Target, transcription elongation factor GreA from Katanobacteria: MDTTEKVYLTLEGLKNLKEEYDKLVNVERPESVKMIELALNDGGSDDNAQYEIAIERSLALERKIADIEETLKKAILIDEGVARSEVGLGSKVTIEQDGKTTKYTIVGSAEANPQEGRISNESPLGKKLLGRKKGQLVEIRESEITYKVVDID

Starting design, a 64-residue minibinder: MSDFDGLSLEEKKEAVRARVRVLRSPLIRRVLSKTPKGRRIMRRFIRQIRRFLRRNPADAPDLL

Modelled complex:
Amino acid sequence: MDTTEKVYLTLEGLKNLKEEYDKLVNVERPESVKMIELALNDGGSDDNAQYEIAIERSLALERKIADIEETLKKAILIDEGVARSEVGLGSKVTIEQDGKTTKYTIVGSAEANPQEGRISNESPLGKKLLGRKKGQLVEIRESEITYKVVDID
Amino acid sequence: MSDFDGLSLEEKKEAVRARVRVLRSPLIRRVLSKTPKGRRIMRRFIRQIRRFLRRNPADAPDLL
């Protein structure tokens, strides 16, 4: 895993990640410990499956917690609410092609979800939009499609 | 034979880290140390961690 790379998150993304972390640590971890304890108390010599299931759940849980902790340590908050003269990370950009308009938010790769309108700053379209100003055209050379930046929020 | 057959190096690191975290949890460790079954699981985890670090000694600072 990239321990030296920064993770760019929106305010909502950071909030959701912290809520998941809190649930894992404060709800799921105590439950996993209770499951281990119950398996030990039912301690028949033949009941390895219940024991192993509880242990595997605890291992999976600790992997998830460790991943979130690493992400939170690397997190840098994107400021979505600042009006800008040019497209940057966190910008909400409105583009137009053939009379159709589409809104995107430029985010880091960790938050990208094109179906929900969040594109990575590292994607072909995201790279071309970075630094553009209202009224400028952006061409995706491989598809020969041209977009116009009509608004930056 | 191999405890982590089929896993990439990064997946093996994640599996080892999870085992270290389980062994370092005072609550989990207290529960496991109370019975022979729990102690066998702890010994299994320690063996798995030691085997991985013997083969990948440069990773010890990141995992321990």

The site was a mostly helical face of GreA. It included the hydrophobic residues Val33, Ile36, Leu40, Tyr51, Ile55 and Leu59, the acidic Glu37, Glu52, Glu62, Asp67 and Glu69, and the basic Arg29 and Arg63. All structures and effects on binding described here were computed, not measured. Each mutant was compared with the parent sequence, meaning the best design up to that point.

Glu10→Asp, in the binder's first helix, was predicted to be tolerated. The replacement shortened the side chain and kept its charge, and neither residue made lasting contact with GreA. The parent sequence was retained.

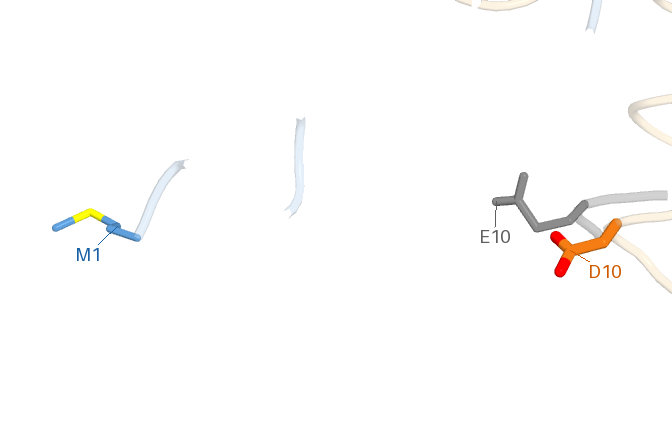
Glu10→Asp with target Met1; in the close-ups, old side chains are gray, new ones orange and target residues blue. Throughout, dashed lines are the polar contacts of just the one model drawn; a bond that most other predictions lack is treated as absent in the text.

Glu10→Ala with Phe45→Met left predicted binding unchanged, and neither was kept. Position 10 again stayed clear of the target. In the third helix, Phe45 had rested against target Ile55 and Leu59, whereas methionine reached only Ile55. Binder Val22 gained contact with Leu59 and Glu62, which may have compensated.

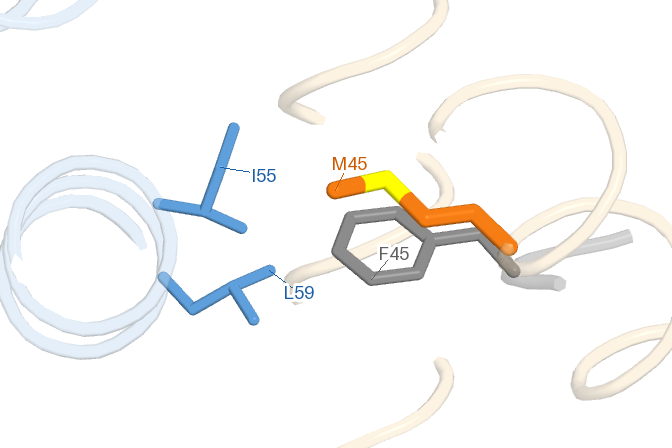
Phe45→Met with target Ile55 and Leu59.

Arg21→Ile, in the first helix, was predicted to be severely damaging and was discarded. Although close to the target's like-charged Arg29, the arginine had lain against Glu62 and Ala66 and formed salt bridges with Glu62 and Glu69. The mutant could not be placed reliably on GreA, probably because a short, uncharged side chain could not replace those bridges.

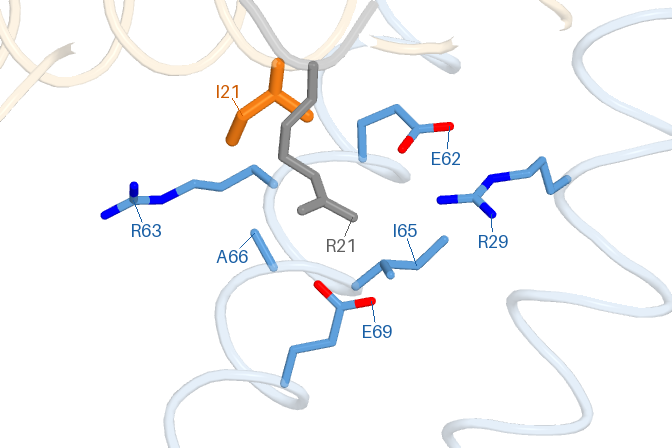
Arg21→Ile with target Arg29, Glu62, Ala66 and Glu69.

Val31→Trp with Gly38→Ile produced a large predicted loss and was also dropped. In the second helix, Val31 had fitted against target Ile36 and Glu37, while in the third, the backbone of Gly38 had hydrogen-bonded to target Tyr51. No dependable binding arrangement emerged for the mutant. Added bulk at these close approaches may have held the helices off the target, but either replacement could have been responsible.

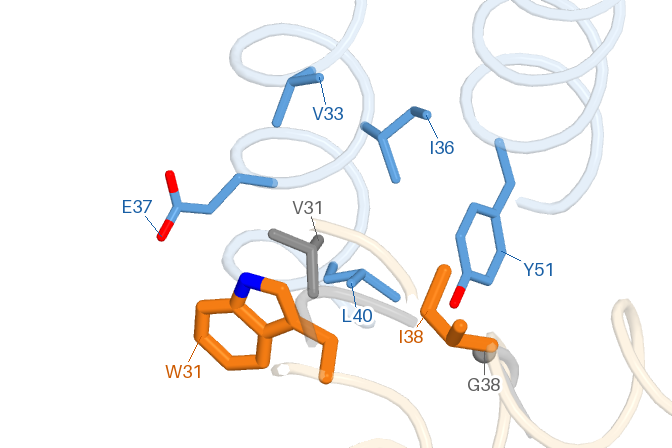
Val31→Trp and Gly38→Ile, overlaid on the earlier pose, with target Ile36, Glu37 and Tyr51.

Glu14→Arg, in the first helix, was predicted to strengthen binding. Glutamate had placed a negative charge near target Asp67. Arginine instead formed a salt bridge with it and lay along target Arg63, which lost its contact with binder Ala18. Relief of the charge repulsion, the new bridge or both could account for the gain. This mutant became the parent sequence.

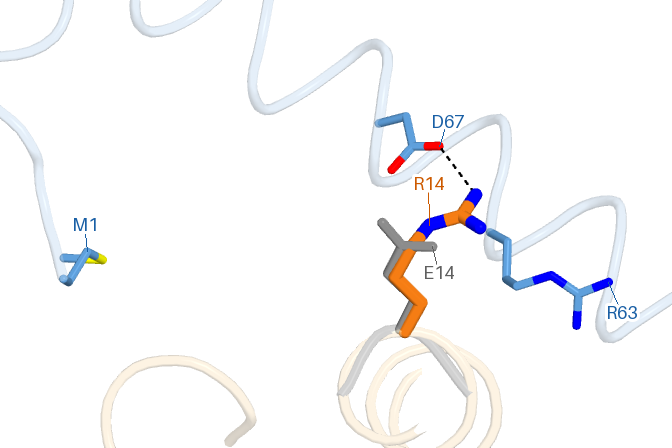
Glu14→Arg with target Arg63 and Asp67.

Leu27→Gly made no appreciable difference to predicted binding and was not adopted. This second-helix leucine had leaned on target Val33, which glycine only grazed. Meanwhile, binder Ala18, Val22 and Ile28 gained contacts with Arg63, Leu59 and Ile36, respectively. The leucine's packing appeared to be dispensable.

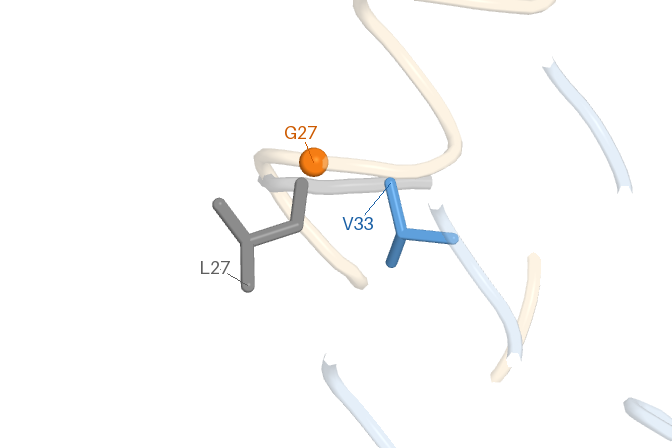
Leu27→Gly with target Val33.

Arg19→Phe, in the first helix, was expected to hurt greatly and was rejected. Both side chains lay against target Leu59, so the local contacts did not explain the result. Elsewhere, the salt bridge between binder Lys34 and target Glu37 disappeared, which suggested that the binder had shifted slightly.

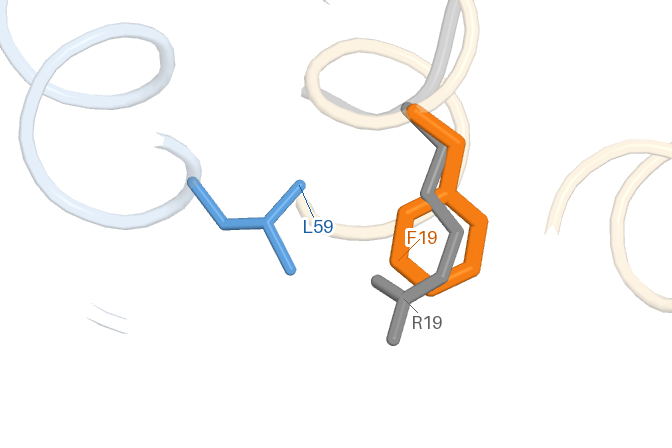
Arg19→Phe with target Leu59.

With Leu32→Val, in the second helix, predicted binding was sharply reduced, and the parent sequence stood. Leucine had only brushed target Ile36, Leu40 and Ile55, and valine similarly brushed Ile36, Leu40 and Tyr51. Binder Ala18 gained contact with Glu62 and Arg63, but the bridge from Lys34 to target Glu37 was again lost. Such light contacts hardly explained so large an effect. Valine, being shorter and less suited to helices, may have disturbed the binder's own packing.

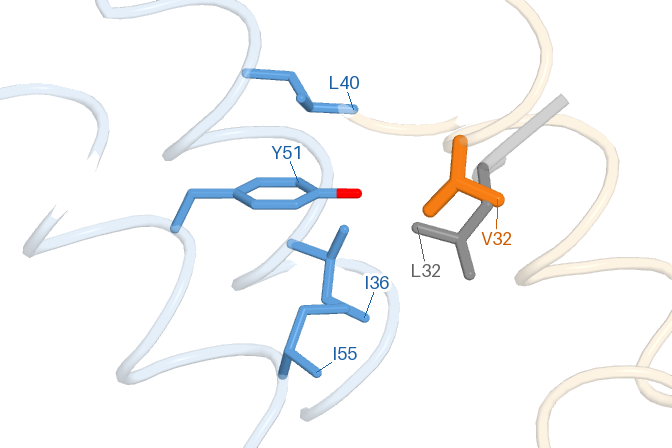
Leu32→Val with target Ile36, Leu40, Tyr51 and Ile55.

Leu9→Pro with Arg14→Glu was predicted to weaken binding and was not carried forward. Position 9 had no persistent target contact with either residue. The glutamate gave up the packing on target Arg63 and the bridge to Asp67, and restored the like-charge pairing. That agreed with the earlier result at position 14, although proline could also have disrupted the first helix.

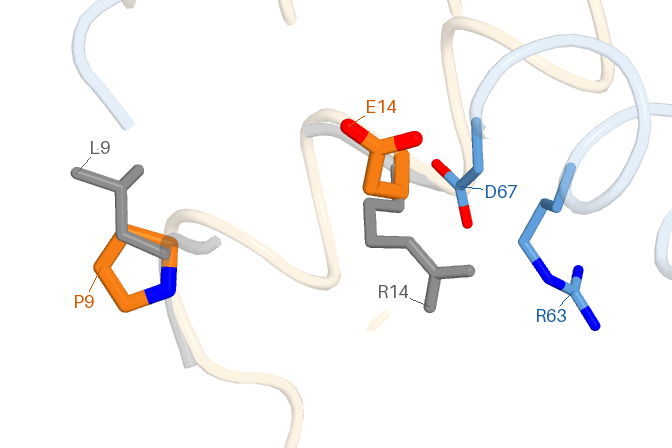
Arg14→Glu and Leu9→Pro with target Arg63 and Asp67.

Lys37→Val, in the third helix, was predicted to be advantageous. Lysine had hydrogen-bonded to target Asn48 and rested on Tyr51. Valine lost the hydrogen bond but sat against both Leu40 and Tyr51, so a compact nonpolar group may have suited this hydrophobic patch better. The replacement entered the parent sequence.

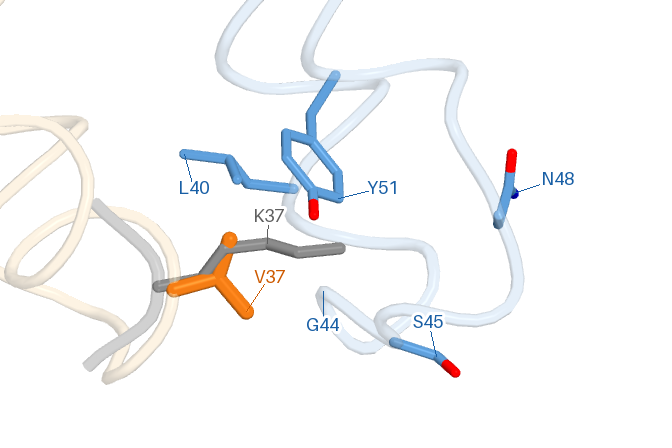
Lys37→Val with target Leu40, Asn48 and Tyr51.

Val22→Phe with Ser25→Asn gave a predicted gain, and both were carried forward. From the first helix, Val22 had only skimmed target Ser58, Leu59 and Glu62, whereas the phenylalanine ring settled against Ile36, Ile55, Ser58 and Leu59. In the following loop, Ser25 had made no stable contact, and asparagine lightly touched target Arg29 and Val33. Better filling of the hydrophobic surface was the likelier cause, but the replacements were not tested separately.

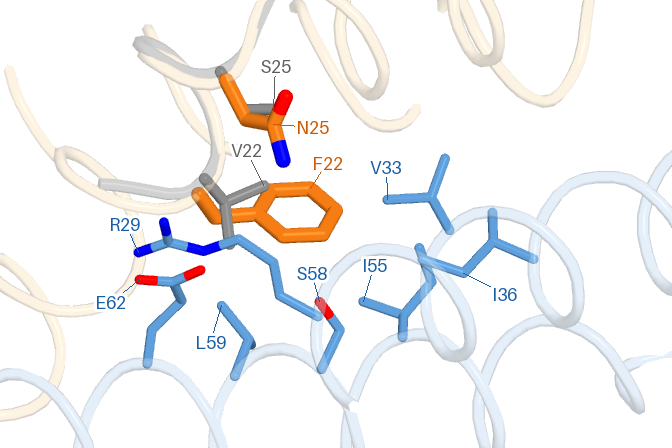
Val22→Phe and Ser25→Asn with target Arg29, Val33, Ile36, Ile55, Ser58 and Leu59.

For Phe22→Arg, the predicted loss was large, and phenylalanine was retained. The ring had nestled among target Ile36, Ile55, Ser58 and Leu59, whereas the mutant found no well-defined position on GreA. Burying a charge among these mostly nonpolar residues was probably costly, which was consistent with the better results for valine and phenylalanine.

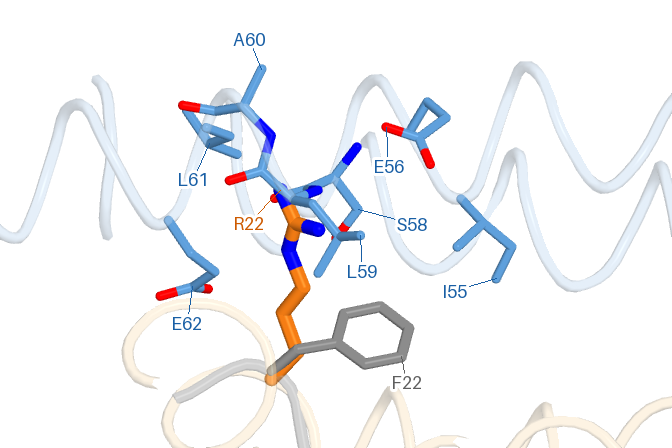
Phe22→Arg, overlaid on the earlier pose, with target Ile55, Ser58 and Leu59.

Leu27→Asp was expected neither to help nor to hurt, and was not kept. In this parent sequence the leucine made only glancing contact with target Val33, as did aspartate. Together with the glycine mutant, this suggested a peripheral position with little side-chain preference.

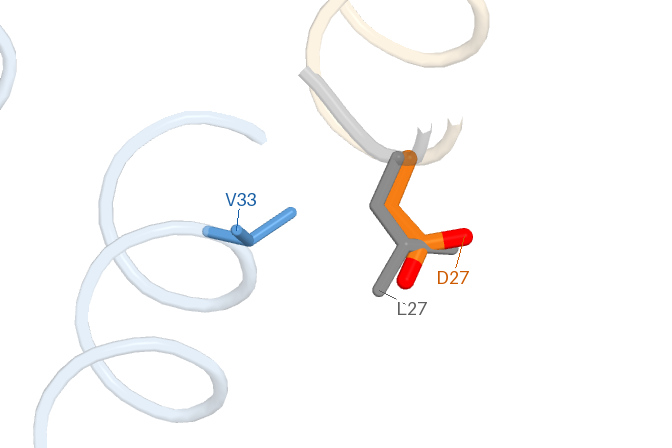
Leu27→Asp with target Val33.

Predicted binding was likewise unchanged by Ile41→Val, in the third helix. Despite being a carbon smaller, valine preserved the packing against target Tyr51 and Ile55, so either branched hydrophobic residue appeared sufficient. Isoleucine stayed in the parent sequence.

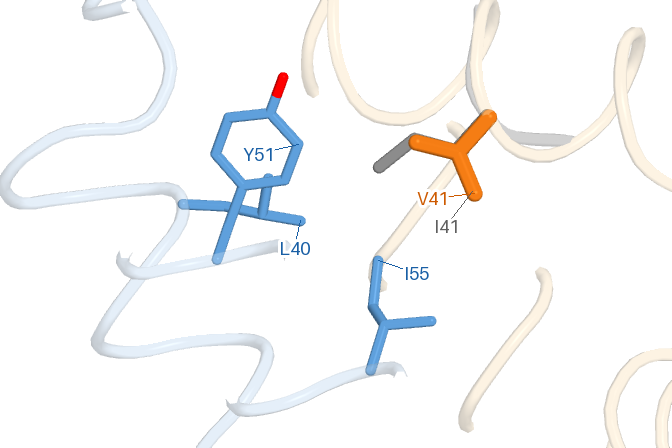
Ile41→Val with target Tyr51 and Ile55.

Ile28→Val with Val37→Lys was predicted to be tolerated, and the parent sequence was not altered. In the second helix, Val28 maintained the contact with target Val33, which binder Val31 now also reached. Lys37 lost Leu40 but kept Tyr51 and hydrogen-bonded to the backbone of target Ser45. These new contacts may have offset the loss, or the earlier advantage of valine at position 37 may have depended on the surrounding sequence.

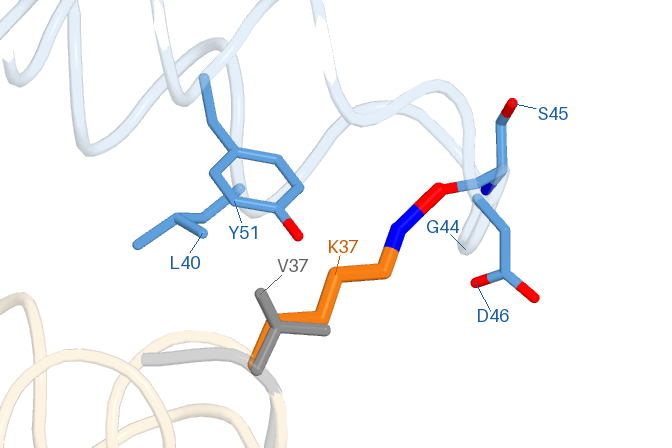
Val37→Lys with target Leu40, Ser45 and Tyr51.

Met1→Val, at the binder's N-terminus, brought neither a predicted gain nor a loss and was not adopted. Methionine had no consistent target contact, and valine made only a faint one with Glu56, apparently too marginal to matter.

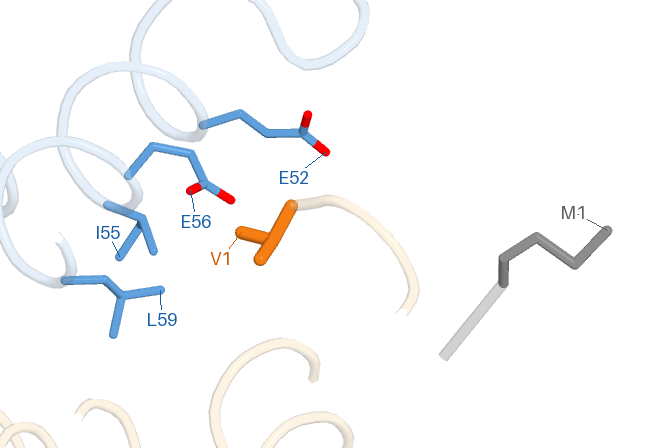
Met1→Val, with the old binder overlaid on the new pose, and target Glu52, Ile55, Glu56 and Leu59.

Arg14→Ser left predicted binding about the same, so arginine remained. It had bridged to target Asp67 and lain against Arg63, at the price of bringing like charges together. Serine gave up the bridge, removed that repulsion and scarcely reached Arg63. Across the mutants at this position, avoiding a negative charge near Asp67 seemed more important than forming a salt bridge.

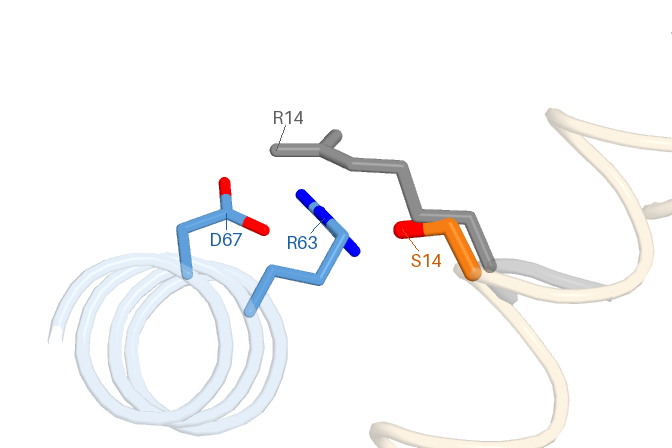
Arg14→Ser with target Arg63 and Asp67.

The best design overall carried Glu14→Arg, Val22→Phe, Ser25→Asn and Lys37→Val. Its predicted binding was greatly improved over that of the starting design, and its interface was modelled with confidence.

Final design: MSDFDGLSLEEKKRAVRARVRFLRNPLIRRVLSKTPVGRRIMRRFIRQIRRFLRRNPADAPDLL

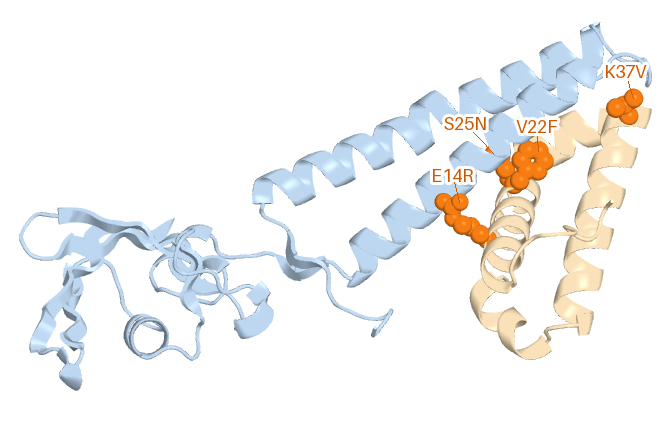
The final complex, with GreA in pale blue, the binder in pale orange and side chains that differ from the start as orange spheres.

For this face of GreA, the predictions favored a hydrophobic center bordered by positive charges. In the center, they favored a large nonpolar residue at binder position 22, facing target Ile36, Ile55 and Leu59. Isoleucine or valine served at positions 28 and 41, and phenylalanine or methionine at 45. Valine at position 37, against target Leu40 and Tyr51, was preferred to lysine in one setting, though not clearly in another.

At the border, the predictions favored Arg21 paired with target Glu62 and Glu69, and arginine or serine at position 14 near Asp67. Binder Lys34, Arg40 and Arg44 also formed modelled salt bridges, with target Glu37, Asp46 and Glu52, respectively, but were never varied. Positions 1, 10 and 27 appeared permissive. The predictions argued against glutamate at position 14, arginine at 22 and enlarging positions 31 and 38 together. They also favored keeping Arg19 and Leu32, whose importance was not evident from their target contacts.